# Redesigning a nanobody interface with ferrous iron transport protein A

A serine on a strand of the target offered a binder both its backbone and its hydroxyl for hydrogen bonding. Around it lay hydrophobic side chains, glutamates and helical surfaces, which together formed the site studied on ferrous iron transport protein A from Facklamia. Every structure and outcome below reflects a computational prediction, not a laboratory measurement.

Target sequence: MNTLTLNYLRKGESAKILHVYGHADQKKHLTNLGFVPGVYITIISTQEEEMIIKLKGSRLGVSKEFTKNVTIERININEKELVPLSQLMAGSQAKVARVDGEAQFRRRIMDMGITKNAIIDLVKLAPLGDPLEIRVRGYQLSIRKSEADSVQTVVISGGVRHA

Starting nanobody: QVQLQESGGGLVQAGGSLRLSCAASGTLSSNYREGWYRQAPGKEREFVAAITGGGTIYYADSVKGRFTISRDNAKNTVYLQMNSLKPEDTAVYYCAVKVFFSSSTDFLRYWGQGTQVTVSS

Here is the predicted structure of the unmutated complex.
């Protein structure tokens, strides 16, 4: 039961778009935005008349009625499929599942905004994978590979590097 | 692919003026409304001003006569000129573009990230 309509998702959940139904002018406009099958979205907030989603870095409000016309596949967290942040390819997006390590280390990483369920965009990698440039909570920062090794993620989009 | 880039916010004394800008890239709509909204701490986001594709302009009562919305079609930029600013105008100001569809009551709304306007007494 991973397939449902967009109106059932809640703040913080992520999904892959499967189908977009509606009138031709709506579908044409949405296609130009990249709101198409195969693309990933994250729910930012749910208002009375619209749902605000994140799509490729943009904040897009869609009317509540329209959300009933979008079928999606909910992204499940599977502990056996977790990938260290350090192993993602540039351009990838991932959700933080947990931060490993000793308490002092974990606190420092969390103070940077790298907390459970945070969405991370991997902006670029230096040639040897160290440091990593990431975007989290609307700002960019550099982190060391040793720090990224301790951040377990679920890949939303993009790829994993072969180590 | 539409992105909205807001600028012009800041700190100003009561009675002063600010001009906000909202640059849009990749706008394709033929039936749209560009507008400004604001949200003060602890309050819901409220309408400020809008301009339609056809040039019709709307203002909230609280800003009428003090704020002016305008559009530069060559630059694809919408402006909000804010004069005679009051402390109650303090808020995060958001640019938005609402797109309507001819066969439906459905809509899409692109939101900017917001720019802080603070009016000190």
């Amino acid at each position: 039961m991973n397939t449902l309509t967009l109106n059932y998702l809640r703040k913080g959940e992520s999904a892959k778009i499967l189908h977009v139904y509606g009138h031709a002018d709506q579908k044409k406009h949405l296609t130009n935005l990249g709101f198409v099958p195969g693309v990933y979205i994250t729910i930012i907030s749910t208002q009375e008349e619209e749902m605000i989603i994140k799509l490729k870095g943009s904040r897009l409000g869609v009317s509540k009625e329209f959300t009933k016309n979008v079928t999606i596949e909910r992204i499940n967290i599977n502990e056996k499929e977790l990938v260290p942040l350090s192993q993602l390819m540039a351009g990838s997006q991932a959700k933080v599942a947990r931060v490993d390590g000793e308490a002092q280390f974990r606190r420092r990483i969390m103070d940077m905004g790298i907390t459970k369920n945070a969405i991370i965009d991997l902006v670029k990698l230096a040639p040897l994978g160290d440091p990593l440039e990431i975007r989290v909570r609307g700002y960019q920062l550099s982190i060391r590979k040793s720090e990224a090794d301790s951040v377990q993620t679920v890949v939303i989009s993009g790829g994993v590097r072969h180590a | 692919q539409v992105q909205l880039q807001e600028s012009g916010g800041g700190l100003v004394q009561a009675g002063g003026s600010l001009r906000l800008s909202c640059a849009a890239s990749g706008t394709l709509s033929s039936n749209y409304r560009e507008g400004w909204y604001r949200q003060a701490p602890g309050k819901e986001r409220e309408f400020v001003a809008a301009i339609t594709g056809g040039g019709t302009i709307y203002y909230a009562d609280s800003v009428k006569g003090r704020f002016t919305i305008s559009r530069d079609n060559a630059k694809n930029t919408v402006y909000l000129q804010m004069n005679s600013l009051k402390p109650e105008d303090t808020a995060v100001y958001y640019c938005a573009v609402k797109v309507f569809f001819s066969s439906s009551t459905d809509f899409l709304r692109y939101w900017g990230q917001g720019t802080q306007v603070t009016v000190s007494s």

Residues were numbered sequentially along each chain, without an antibody numbering scheme. Each mutant was made from, and compared with, the best design so far, termed the incumbent.

## 1. S to G at position 102

For binding to the target, S to G at position 102 was predicted to be neutral. This CDR3 serine had only grazed target D25, and glycine made no lasting contact, so little was given up locally. Elsewhere, binder K98 gained a salt bridge to target E49, while binder D106 lost contacts with target S63 and F66. The starting design was retained.

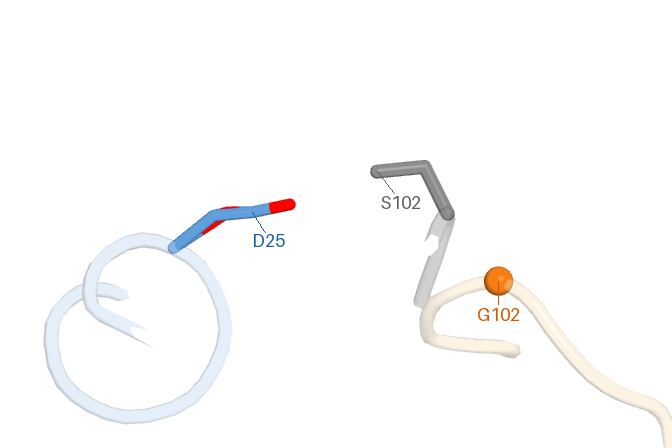
S to G at position 102 near target D25, with the old side chain gray, the new residue orange and the target's residues blue. Only one of the repeated predictions is pictured each time, with dashes for its possible hydrogen bonds; some don't hold up in repeat predictions, and the text doesn't count them.

## 2. D to N at position 106

Relative to the incumbent, D to N at position 106 made the nanobody a better predicted binder. The CDR3 asparagine preserved hydrogen bonds to target Q26 and S63 and packing against F66, adding packing against Q26 and a hydrogen bond to the F66 backbone. Unlike a carboxylate, an amide can donate hydrogen bonds, and its neutrality may have suited the nearby target E65. This mutant became the incumbent.

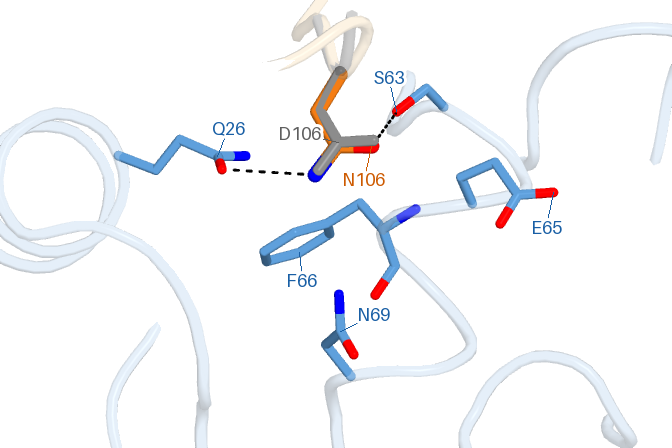
D to N at position 106, with target Q26, S63, E65 and F66.

## 3. Replacements at positions 103, 106 and 107

The binder bearing S to T at position 103, N to D at position 106 and F to W at position 107 was expected to stick about as well as the incumbent. In CDR3, T103 gained contacts with target H23 and D25, whereas D106 lost those with target F66. Binder W107 reached target V62 but lacked the phenylalanine's hydrogen bonds to target S63. Gains and losses may have cancelled, and none of the replacements was kept.

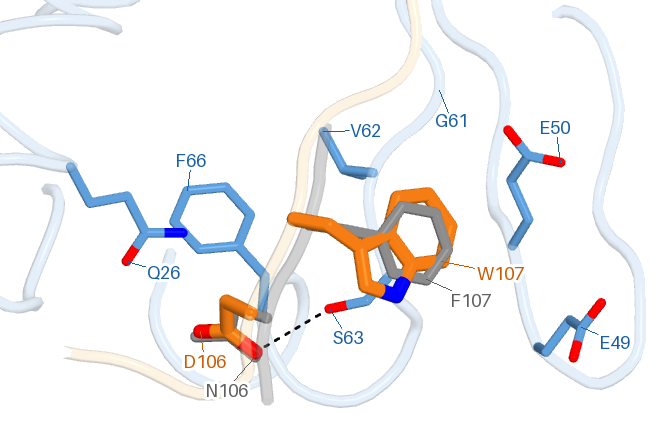
F to W at position 107 and N to D at position 106, with target Q26, E50, V62, S63 and F66.

## 4. F to L at position 101

F to L at position 101 was favorable for predicted binding. The CDR3 phenylalanine had rested against target Q26 and H29, while leucine lay against Q26 and F66. The smaller, branched side chain may have fitted better beside that aromatic ring. Binder S103, T105 and N106 also gained contacts with target E65, although hydrogen bonds from binder N106 to target S63 and binder Y110 to target H29 disappeared. The replacement was carried forward.

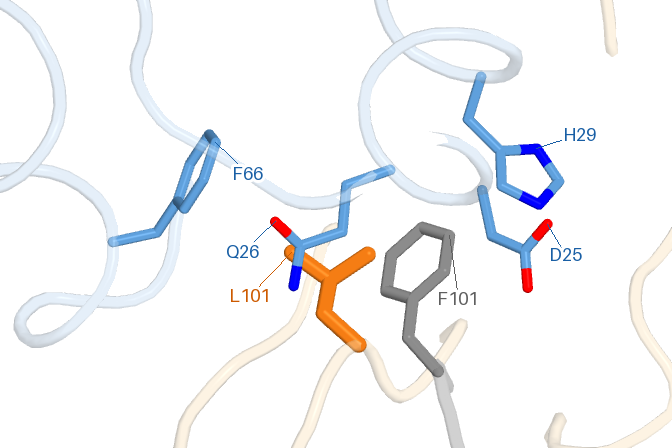
F to L at position 101, with target Q26, H29 and F66.

## 5. N to V at position 106

For the mutant with N to V at position 106, the computed strength of binding persisted. Valine lay against target E65 and F66 just as asparagine now did, suggesting that the amide was dispensable in this arrangement of CDR3. The incumbent kept N106.

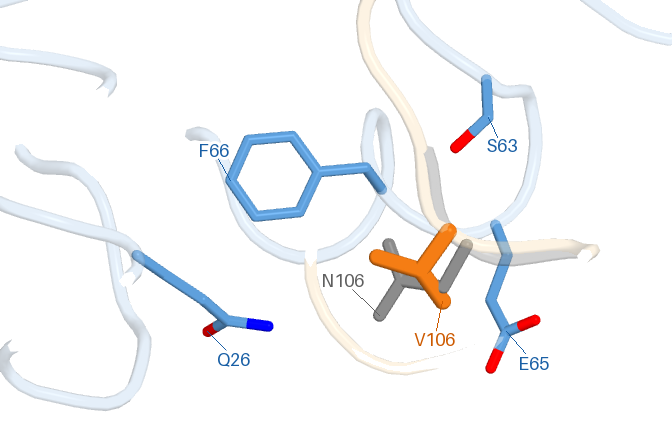
N to V at position 106, with target E65 and F66.

## 6. S to Y at position 29

Modelled binding with S to Y at position 29 held. The CDR1 serine had scarcely reached target H29, whereas the longer tyrosine packed against it and hydrogen-bonded to target N32. These added contacts brought no evident advantage, and the replacement was dropped.

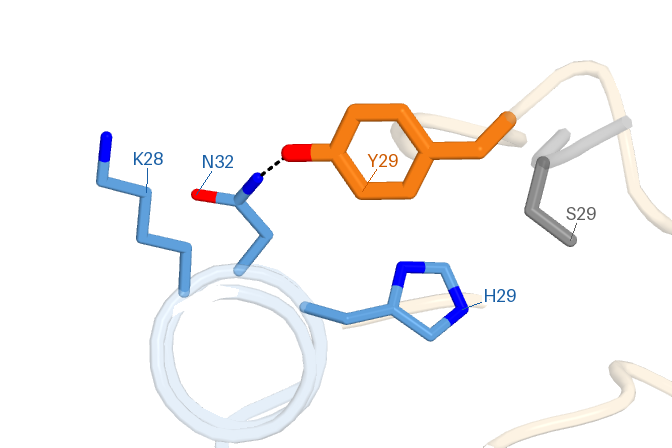
S to Y at position 29, with target K28, H29 and N32.

## 7. S to N at position 103

For predicted binding, S to N at position 103 was neutral. The CDR3 serine's hydrogen bond to target E65 gave way to a glancing contact, implying that the bond had contributed little. The incumbent stood.

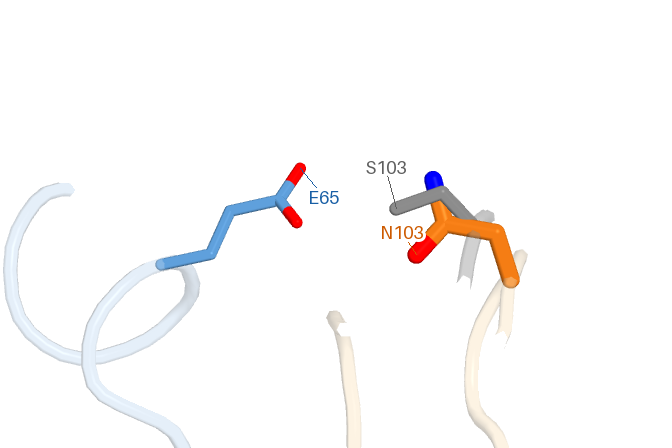
S to N at position 103, with target E65.

## 8. Replacements at positions 29, 105 and 109

Relative to the incumbent, S to L at position 29, T to M at position 105 and R to Q at position 109 made a far poorer predicted binder. The mutant could not be placed reliably on the target and was discarded.

In the incumbent's CDR3, R109 had formed salt bridges with target E49 and E50, and T105 had hydrogen-bonded to target S63 and E65. Binder S29 had been peripheral. Losing the positive charge beside the glutamates was a plausible cause, but that replacement was never tested alone.

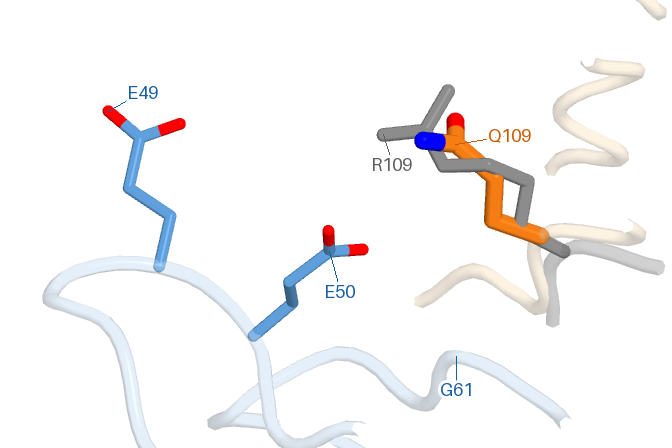
R to Q at position 109, with target E49, E50 and G61.

## 9. F to L at position 107

The binder bearing F to L at position 107 was predicted to stick as well as the incumbent, though in a shifted pose. The CDR3 phenylalanine had lain against target E49, E50 and S63, pairing its backbone with S63. Leucine instead met the hydrophobic target residues L33 and L60. New contacts from the nanobody's N terminus may have offset those lost by binder L101 and S103. The replacement was not kept.

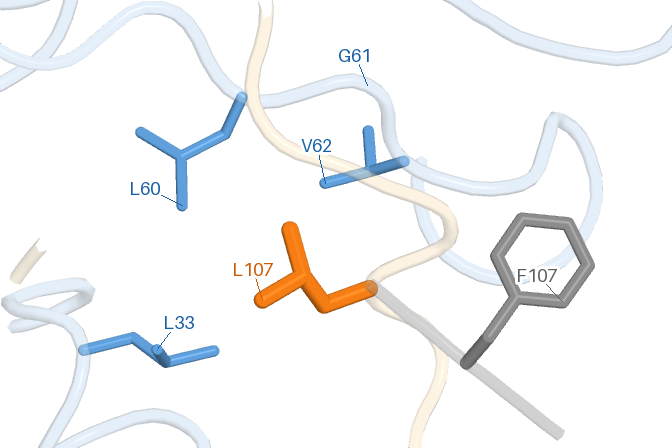
F to L at position 107, with the old binder laid onto the new pose beside target L33, L60, G61 and V62.

## 10. Replacements at positions 30, 105 and 107

Together, S to L at position 30, T to R at position 105 and F to W at position 107 were favorable for computed binding. In CDR1, leucine reached target H29, where serine had made no stable contact. In CDR3, R105 kept the backbone hydrogen bond to target S63 and exchanged a hydrogen bond to target E65 for packing, bringing positive charge near that acid. Binder W107 preserved the phenylalanine's contacts and extended its larger ring to target V62.

Any of these could have helped, and their contributions could not be separated. All three entered the incumbent.

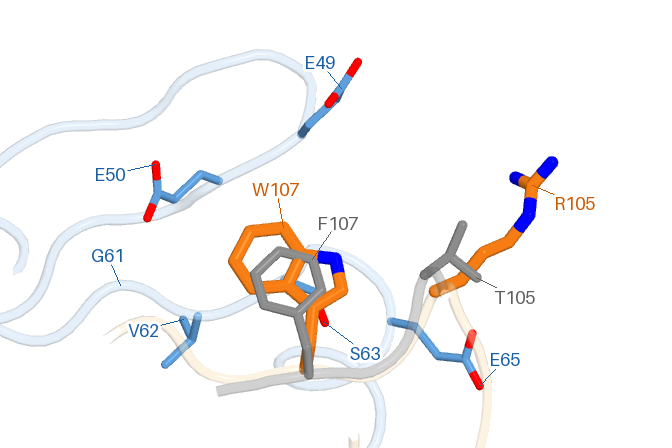
F to W at position 107 and T to R at position 105, with target E49, E50, V62, S63 and E65.

## 11. S to G at position 102

For the mutant with S to G at position 102, the predicted strength of binding grew. Serine had brushed target Q26 and E65, and glycine brushed only Q26, so contacts did not explain the gain. Because the same replacement had been neutral in the starting design, glycine's backbone freedom may have been useful only in the remodelled CDR3. It was carried forward.

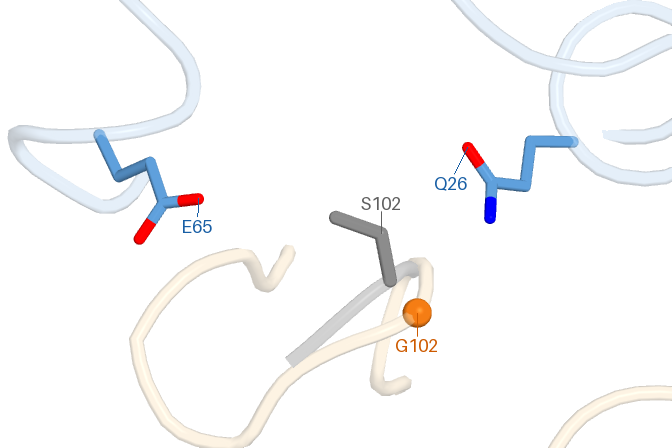
S to G at position 102, with target Q26 and E65.

## 12. Replacements at positions 101, 107 and 108

Predicted binding with L to W at position 101, W to S at position 107 and L to R at position 108 worsened sharply. No dependable pose emerged. These CDR3 replacements added bulk where leucine had met target Q26 and F66, removed the ring beside target V62 and S63, and put a charge where leucine had faced target L60, V62 and F66. Each was potentially disruptive, and the incumbent remained.

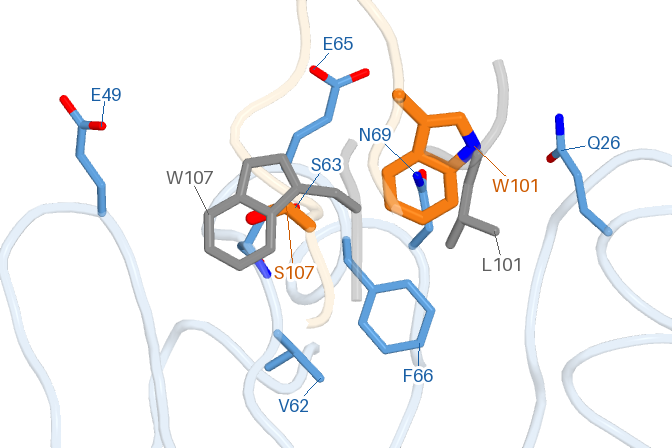
L to W at position 101 and W to S at position 107, laid onto the earlier design's pose beside target Q26, V62, S63 and F66.

## 13. L to D at position 101

For binding to the target, L to D at position 101 was predicted to be severely detrimental. Leucine had packed against target Q26 and F66, but the mutant yielded no trustworthy arrangement. A short, charged side chain presumably could not occupy a place suited to leucine or, less well, phenylalanine without a cost in lost hydration. Leucine stayed.

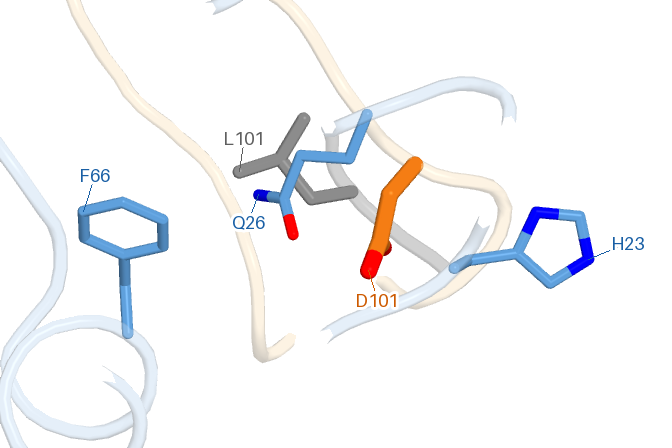
L to D at position 101, with target H23, Q26 and F66.

## 14. W to S at position 107

Relative to the incumbent, W to S at position 107 made a much poorer binder in the prediction. Packing against target E49, E50, V62 and S63 vanished, along with backbone pairing to S63. The pose shifted, leaving serine just within reach of target Q26, and binder L30 and L101 also lost contacts.

Since leucine at this position had also shifted the pose, an aromatic ring probably helped hold CDR3 against the strand. Serine was rejected, and its effect alone could have accounted for the outcome of mutant 12.

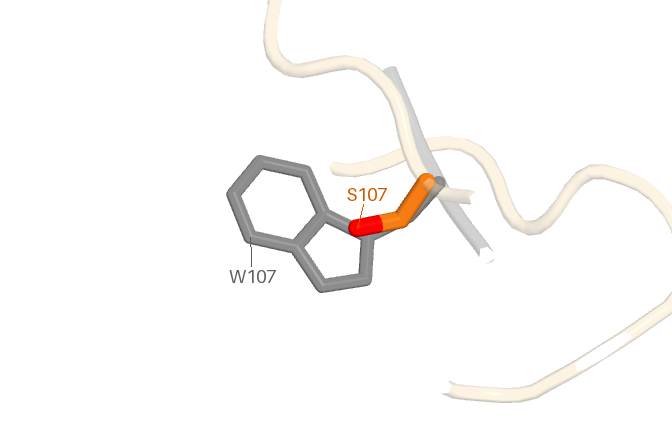
W to S at position 107, with the old binder laid onto the new pose.

## 15. Replacements at positions 57, 104 and 108

The binder bearing I to L at position 57, S to P at position 104 and L to I at position 108 was expected to stick about as well as the incumbent. Positions 57 in CDR2 and 104 in CDR3 had no persistent target contact before or after. Binder I108 met target L60, V62 and F66 as leucine had, consistent with a patch that accepted either aliphatic shape. None was adopted.

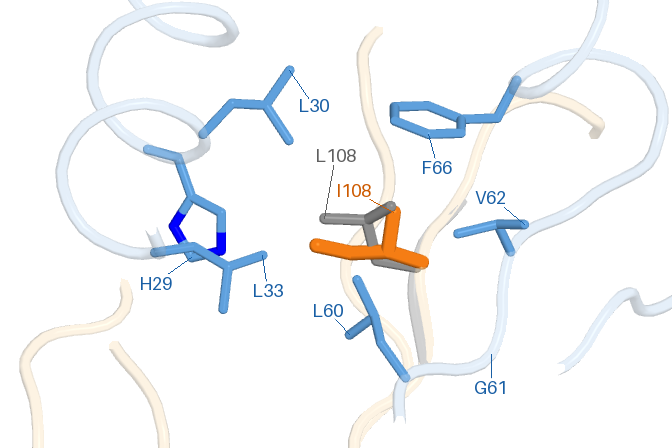
L to I at position 108, with target L60, V62 and F66.

## 16. T to S at position 52

T to S at position 52 was neutral for modelled binding. Neither residue at this CDR2 position engaged the target steadily, which probably explained why losing a methyl group mattered little. The incumbent was unchanged.

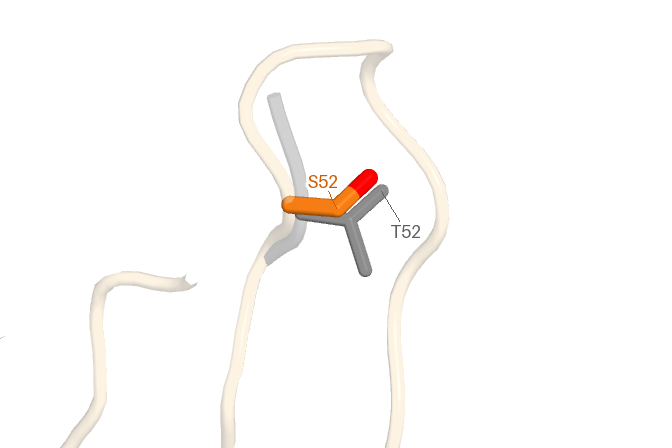
T to S at position 52 of the binder.

## The final design and the target's preferences

The best design overall was mutant 11, which differed from the start by carrying L30, L101, G102, R105, N106 and W107. It was predicted to bind far better than the starting nanobody, with moderate confidence in its interface.

Final sequence: QVQLQESGGGLVQAGGSLRLSCAASGTLSLNYREGWYRQAPGKEREFVAAITGGGTIYYADSVKGRFTISRDNAKNTVYLQMNSLKPEDTAVYYCAVKVFLGSSRNWLRYWGQGTQVTVSS

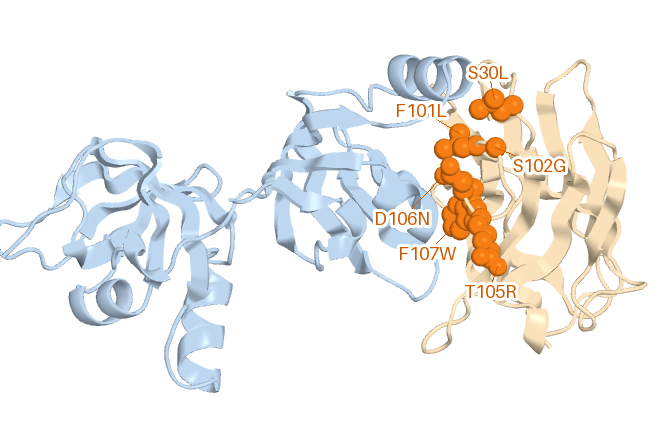
The whole final complex, with the target pale blue, the binder pale orange and side chains that differ from the start as orange spheres.

The predictions favored an interface carried by CDR3, with the backbones of binder W107 and R109 paired to target S63 and G61. That arrangement went with an aromatic ring at binder position 107, leucine at 101 against target Q26 and F66, and leucine or isoleucine at 108 against target L60, V62 and F66. An uncharged residue suited position 106, and glycine helped at 102 in the later loop. Binder L30 and R105 were favored only as a group with W107. Binder Y110, against target H29, L33 and L60, and framework W111, hydrogen-bonded to target E50, completed the interface but were never varied.

The predictions most clearly disfavored aspartate at binder position 101 and serine at 107. Less certainly, because the evidence came from combined replacements, they argued against charging position 108 or removing the arginine at 109 that faced the target's glutamates.